The target is a methyltransferase type 11 domain-containing protein from Mesangiospermae, possibly a single domain of it.

Target sequence: MVQSLVISFDVSVSQRLPFFDNTLDIVHSMHVLSNWIPDAMLEFTLYDIYRVLRPGGLFWLDRFFCLGSQLNQTYVPMLDRVGFRNLRWNAGMKLERGIDKNEWYFSALLEKPMT

Starting minibinder sequence: MIRFTIYVVELALTKEQFEELMEKLSKNPKFEEFVEVLEEARRRRGADTPRDFIVFIVDLDDVFGKDEPEDFERKLIEIFRSVQQ

Predicted structure:
Amino acid sequence: MVQSLVISFDVSVSQRLPFFDNTLDIVHSMHVLSNWIPDAMLEFTLYDIYRVLRPGGLFWLDRFFCLGSQLNQTYVPMLDRVGFRNLRWNAGMKLERGIDKNEWYFSALLEKPMT
Amino acid sequence: MIRFTIYVVELALTKEQFEELMEKLSKNPKFEEFVEVLEEARRRRGADTPRDFIVFIVDLDDVFGKDEPEDFERKLIEIFRSVQQ
């Protein structure tokens, strides 16, 4: 059975995803998370994604936009604080626009640990 | 206001339907990484159930613009439905 449902939620007011704890197998974020989201709001959302994944579930962070320097300084520590285990981390794709801006899309496959 | 749209998918396929799904997906390079992720998720799951709950979080027009991926989730769901027949 394949069922699909379209829901929206608002990160700016700390709205939680409408799922129970430890329910989902995969969360895929395609081109929606970026360095334009304030750090506190982003970290809250990452904690909520972690909450709804079952142990061993995967967070596929796809096409995360940021500056190349921000990845190791801000976002890797943030993901570690939330509790994700990094299964793989791609360097991503340097965007052709704004050649001096060092803009990147990064992707990572992250796990909610079994224990 | 920072809002996201989500697609919620429950994928509950027989063994034969799942094999057909993976065959269809593997023929299209666009879905190669999804195939790897789905296989990895099943391998790491502690329960032997053929059911997957998948959520796709997609952009909103006003917050991030649309460079792509305009049809990824929709086309993926169409393929999911095609193996239920």

All structures and effects on binding here are a model's computed estimates, and none has been measured.

How does a variant with Phe4Val and Ile6Leu, both in the binder's first strand, bind compared with the starting design? It is predicted to bind more tightly. The strand shifts register: position 4 now pairs its backbone with target Val11 instead of Phe9, and position 6 with target Phe9 instead of Ile7. Leu6 keeps target Phe19 and reaches Leu17 and Pro18, so better nonpolar packing may explain the gain, though neither edit is tested alone. Both carry forward into the parent sequence, the best design so far.

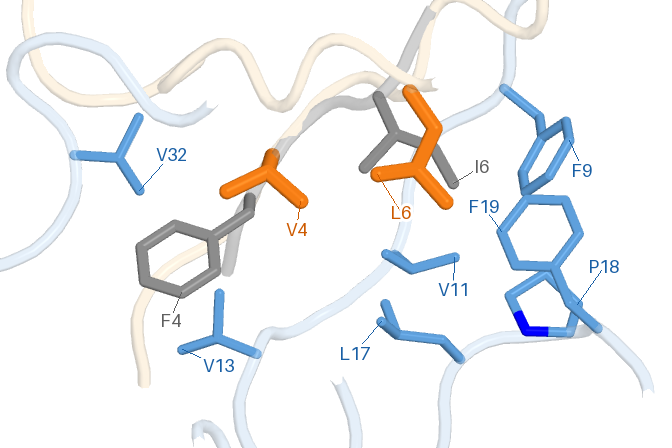
Phe4Val and Ile6Leu near target Phe9, Val11, Leu17 and Phe19, with old side chains gray, new ones orange and target residues blue. These views use one predicted model apiece and draw its polar contacts as dashes; a bond that most other predictions lack is treated as absent in the text.

Do Phe56His, in the second strand, and Gln84Leu, in the third helix, enhance affinity over the parent sequence? No, predicted affinity is greatly diminished. Phe56 rests against target His28, which the smaller, more polar histidine only grazes. Leu84 reaches target Val2 but cannot make glutamine's hydrogen bonds to target Ser4. Either loss could matter.

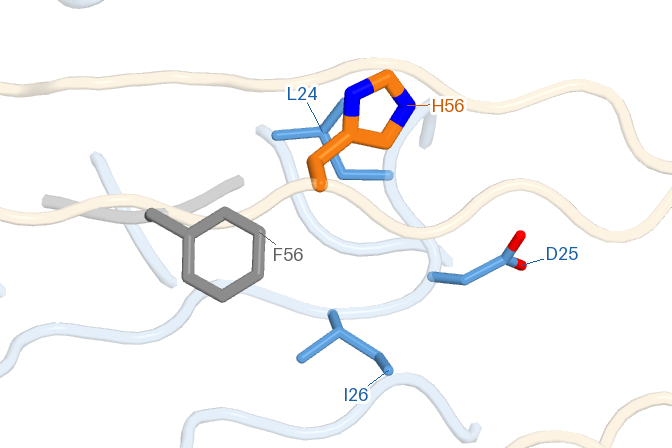
Phe56His near target Leu24, Asp25 and Ile26, with the old binder overlaid on the new pose.

How do Val9Ile, in the first strand, and Arg45Asn, in the second helix, affect this binder? It probably underperforms the parent sequence by a wide margin. Position 9 trades target Val6 for Val2. Asn45 hydrogen-bonds to target Arg54 and removes a clash of like charges there, but forfeits arginine's salt bridge to target Asp25, which may be worth more.

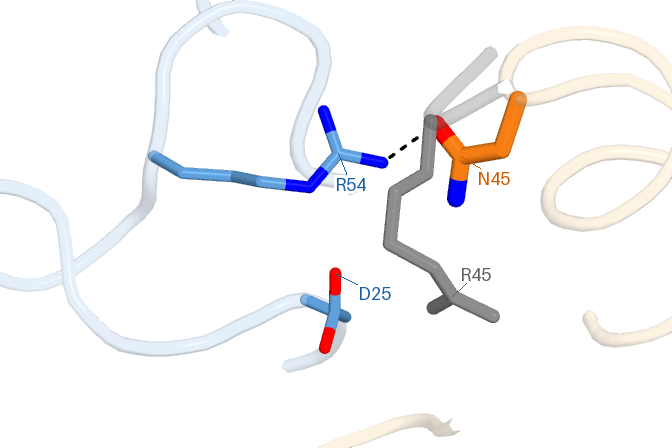
Arg45Asn beside target Asp25 and Arg54.

Should the first-strand edits Arg3Glu and Leu11Phe be prioritized when choosing binders to make? No, predicted binding falls sharply. Both original side chains only brush the target. Phe11 now leans on target Ser4, but Glu3 sits near target Asp10, where repulsion is plausible. The binder shifts, and its Leu6 loses target Pro18 and Phe19.

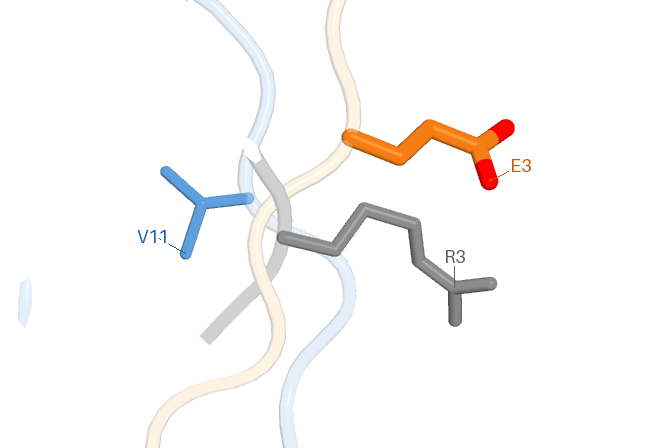
Arg3Glu near target Val11, with the old binder overlaid on the new pose.

How do Val55Ala, in the second strand, and Gly65Lys, in a loop, change affinity? They probably lower it greatly. Val55 lies against target Phe19 and Leu24 and pairs its backbone with target Ile26 and His28. Alanine retains only Leu24, suggesting that it underfills this hydrophobic site. Lys65 offers little in return, just skimming target His31 where glycine had no lasting contact.

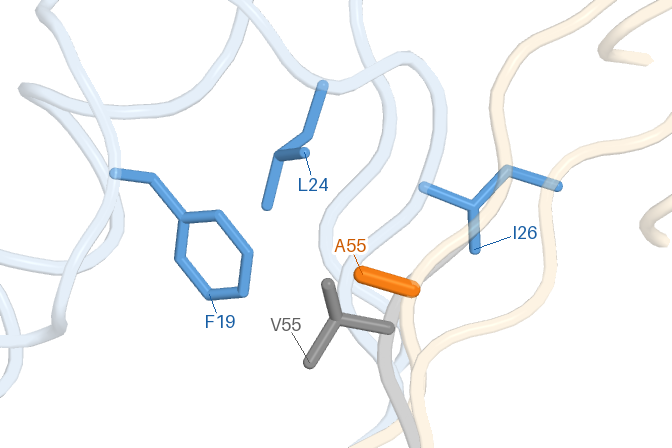
Val55Ala among target Phe19, Leu24 and Ile26.

How does a variant with Arg44Glu, in the second helix, and Phe56Lys bind compared with the parent sequence? It is predicted to bind far more weakly. The model finds no reliable placement, so the new contacts are unknown. Arg44 forms a salt bridge with target Glu111, which glutamate would be expected to repel, and lysine removes the ring that meets target His28.

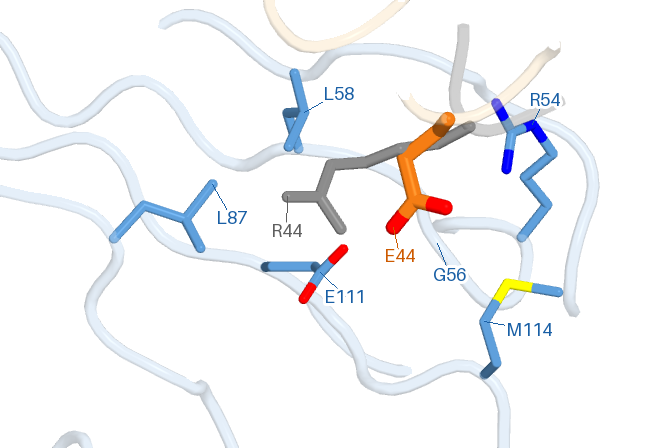
Arg44Glu near target Leu58, Leu87 and Glu111.

Do the third-helix edits Phe72Met and Gln84Tyr enhance affinity? No, computed affinity is much diminished. Phe72 spans target His28, Met30 and Trp60, whereas the flexible methionine hardly reaches Met30. Tyr84 gives up the hydrogen bonds to target Ser4 for a glancing contact with target Gln3. The binder also moves, perhaps because both anchors loosen.

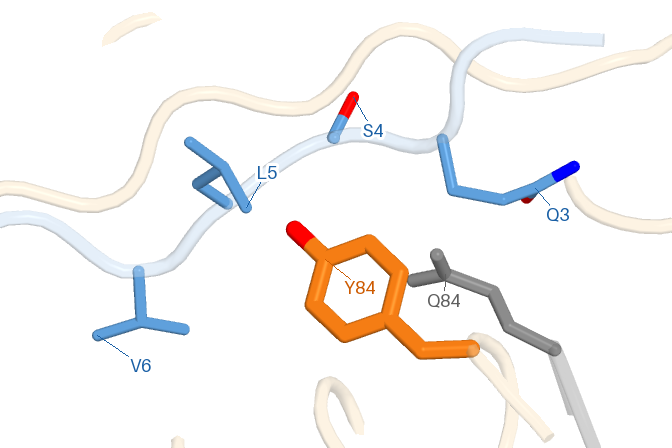
Gln84Tyr near target Gln3 and Ser4, with the old binder overlaid on the new pose.

How do Ala41Asn, in the second helix, and Gln84Leu affect the binder? It probably falls far short of the parent sequence. No dependable complex emerges. Ala41 nestles against target Ile26 and Leu58, a nonpolar spot likely to suit a larger, polar side chain poorly. Gln84Leu already appeared in a much weaker prediction, however, so asparagine cannot take all the blame.

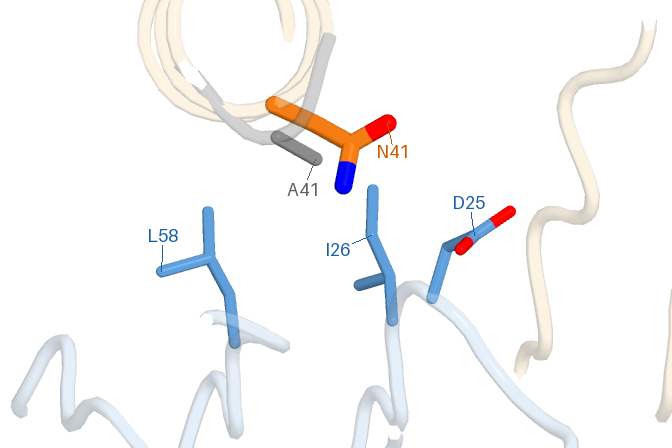
Ala41Asn beside target Asp25, Ile26 and Leu58.

Do Glu36Gln, in the second helix, and Phe72Leu deserve priority? No, modelled binding drops steeply. Neutral Gln36 loses glutamate's salt bridge to target Arg88, and Leu72 makes no lasting contact in place of phenylalanine's. Taken with the methionine trial, this suggests that hydrophobicity alone is not enough at position 72 and that a broad ring fits better.

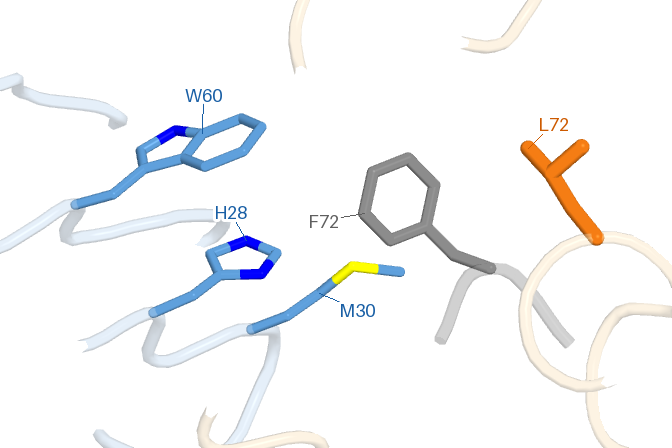
Phe72Leu near target His28, Met30 and Trp60.

How do Arg3Phe and Ala41Pro change affinity? They probably reduce it severely. The variant's placement is too uncertain to read contacts from. Arg3 is only at the edge of target Val11 and Ser12, but Ala41 sits directly on the target, and proline, lacking a backbone amide hydrogen, could distort the helix there.

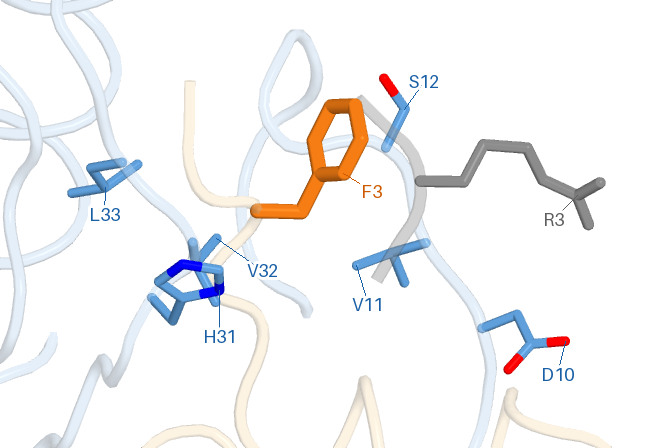
Arg3Phe near target Asp10, Val11 and Ser12, with the variant overlaid on the earlier design's pose.

How does a variant with Arg44Leu and the second-strand edit Ile54Leu bind? It is predicted to bind much more weakly than the parent sequence. Leu44 finds target Leu58 but abandons arginine's packing on target Leu87 and its salt bridge with target Glu111. Leu54 draws away from target Ile26, perhaps because its branching suits the strand less well than isoleucine's.

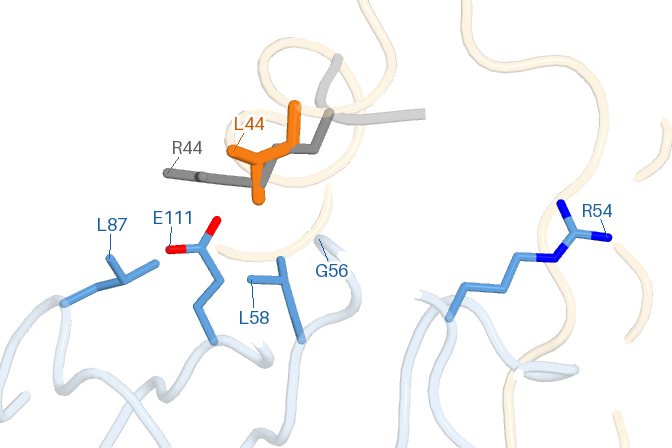
Arg44Leu among target Leu58, Leu87 and Glu111.

Do Glu10Lys, in the first strand, and Val37Phe, in the second helix, enhance affinity? No, predicted affinity is far lower. Phe37 keeps valine's partners, target Ile26, Trp60 and Leu109, and adds Leu58. Yet the binder shifts, and its first strand slips back toward the starting register, with position 10 pairing with target Gln3 instead of Leu5. The ring may be too bulky, although lysine could also drive the movement.

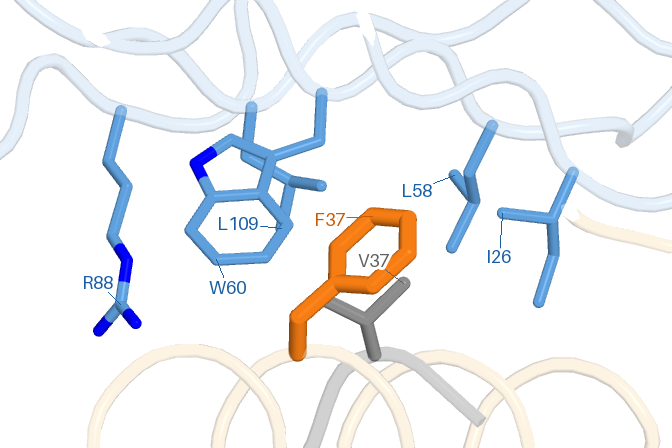
Val37Phe among target Ile26, Leu58, Trp60 and Leu109.

How do Ala12Leu, in a loop, and Val37Ile affect the binder? It probably underperforms the parent sequence badly. Ala12 touches target Val2 and hydrogen-bonds through its backbone to target Ser4, while Leu12 merely brushes target Met1. Ile37 keeps valine's partners, so its own contacts do not explain the drop, but nearby binder residues Ala41 and Arg44 lose target Leu58 and Leu87, respectively.

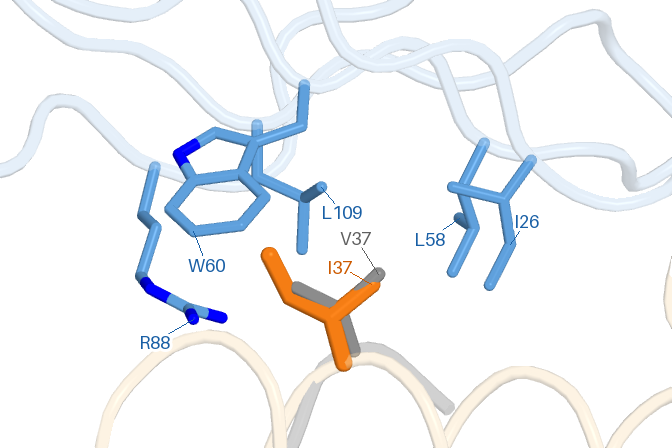
Val37Ile among target Ile26, Trp60 and Leu109.

Should the second-helix edits Phe34Tyr and Arg44Met be prioritized? No, binding is expected to fall a long way. Tyr34 keeps target Trp60 and adds His28, while Met44 settles on target Gly56 and Leu58 in a shifted complex. Like glutamate and leucine, methionine cannot form a salt bridge with target Glu111, which hints that positive charge matters here.

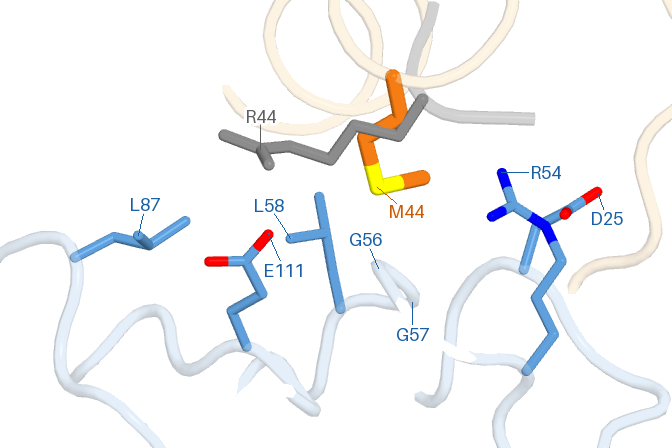
Arg44Met near target Gly56, Leu58 and Glu111.

How do Val37Phe and the second-strand edit Asp59Asn change affinity? They probably lower it drastically. The model cannot settle on a binding arrangement, so it is unclear whether Asn59 keeps aspartate's contact with target Val32. Every larger side chain tried at position 37 has accompanied a large predicted loss, consistent with limited room, though always alongside another edit.

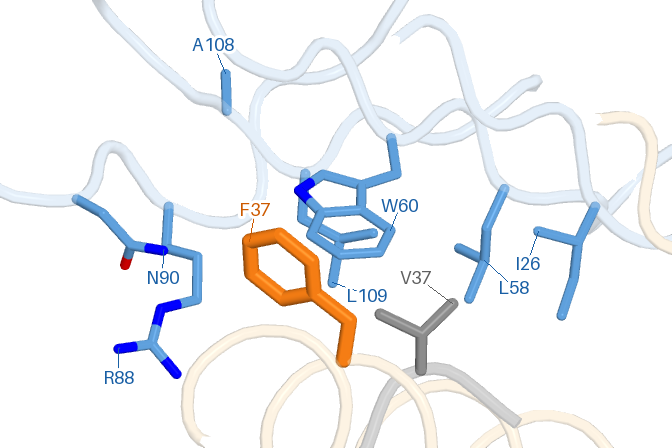
Val37Phe near target Ile26, Trp60 and Leu109.

How does a variant with Asp59Pro and the third-helix edit Pro69Ala bind? It is predicted to bind more tightly than the parent sequence. Pro59 keeps target Val32 and adds His31, while Ala69 reaches target Met30, with which proline had no stable contact. Binder Glu68 also engages target Met30 and takes over from binder Asp62 in hydrogen-bonding to target His31. A snugger fit around this target loop may explain the gain, which cannot be divided between the edits. Both join the parent sequence.

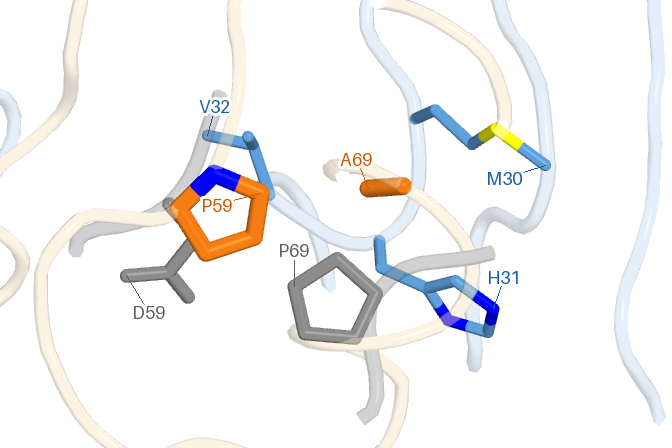
Asp59Pro and Pro69Ala beside target Met30, His31 and Val32.

Do Val55Trp and the loop edit Phe64Asn enhance affinity over this new parent sequence? No, predicted affinity is greatly diminished. Trp55 keeps valine's contacts and extends to target Leu17, Val27 and Val52, but binder Leu6 loses target Leu17 and Phe19, as though crowded out. Asn64 also loosens phenylalanine's hold on target Tyr105. Together with the alanine trial, this points to a medium-sized residue at position 55.

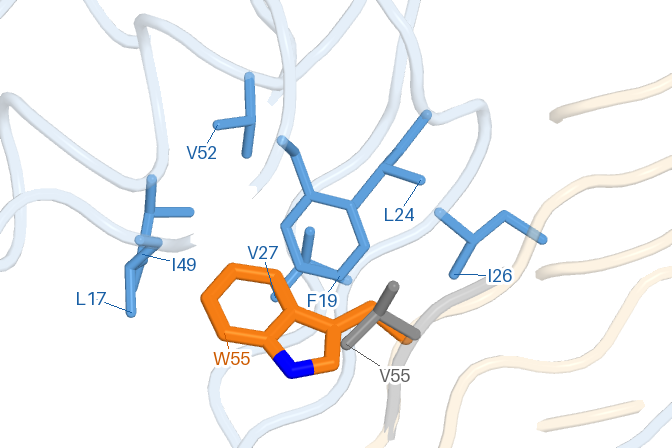
Val55Trp among target Leu17, Phe19, Leu24, Val27 and Val52.

How do Met1Gly, at the binder's N-terminus, and Asp52Ile, in the second strand, affect it? It probably matches the parent sequence, which stays unchanged. Glycine gives up methionine's contact with target Asp10, while Ile52 replaces a like-charge approach to target Asp25 with packing. The effects may cancel, or both may be minor.

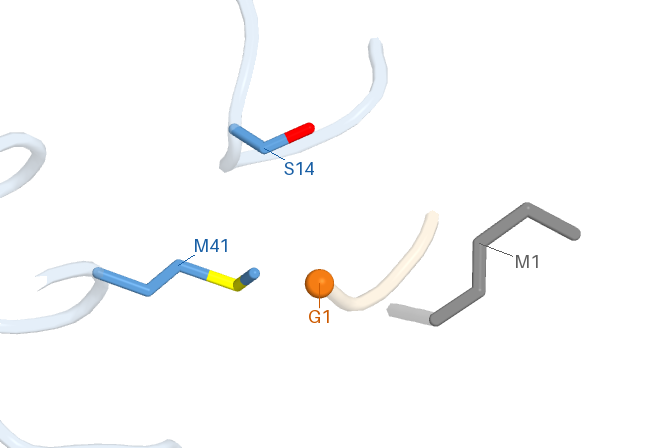
Met1Gly near target Ser14 and Met41, with the old binder overlaid on the new pose.

Should Ile2Glu, in the N-terminal loop, and Phe53Ala, in the second strand, be prioritized? There is no particular reason, as predicted binding is about the same, and the parent sequence is kept. Ile2 has only faint contacts, and Glu2 pairs its backbone with target Phe9. Ala53 preserves the contact with target Leu24 and the backbone hydrogen bonds to target Asp25 and Ile26, so the ring seems dispensable.

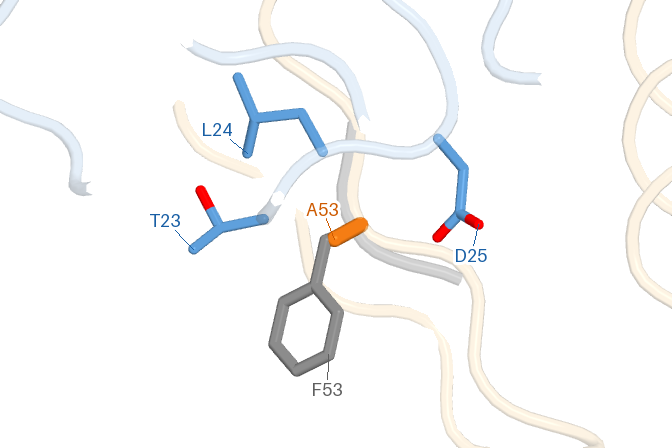
Phe53Ala beside target Thr23, Leu24 and Asp25.

The best design overall carries Phe4Val, Ile6Leu, Asp59Pro and Pro69Ala, and is predicted to bind far better than the starting design, with a confidently modelled interface.

Final sequence: MIRVTLYVVELALTKEQFEELMEKLSKNPKFEEFVEVLEEARRRRGADTPRDFIVFIVPLDDVFGKDEAEDFERKLIEIFRSVQQ

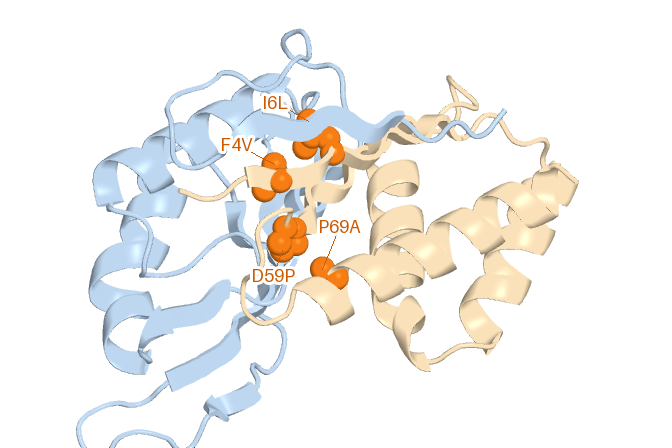
The final complex, with the target pale blue, the binder pale orange and side chains that differ from the start as orange spheres.

Because the edits came in pairs, preferences at single positions remain inferences. The predictions favor a binder whose residues 53, 55 and 57 pair through their backbones along target Asp25 to Met30, with medium-sized hydrophobic side chains at binder positions 4, 6 and 55 covering the patch around target Phe9 and Phe19. They favor compact Val37 and Ala41 against target Ile26, aromatic Phe56 and Phe72 against target His28, and Pro59 with Ala69 beside target Met30 to Val32. Around these, binder Glu36, Arg44 and Arg45 supply charges opposite to target Arg88, Glu111 and Asp25, respectively, and glutamine fares best of the residues tried at binder position 84.

Binder positions 1, 2, 52 and 53 appear more tolerant. The predictions argue against breaking the salt bridges, removing the rings at binder positions 56 and 72, enlarging 37 or 41, and making 55 either tiny or bulky, even when the larger side chain touches more of the target.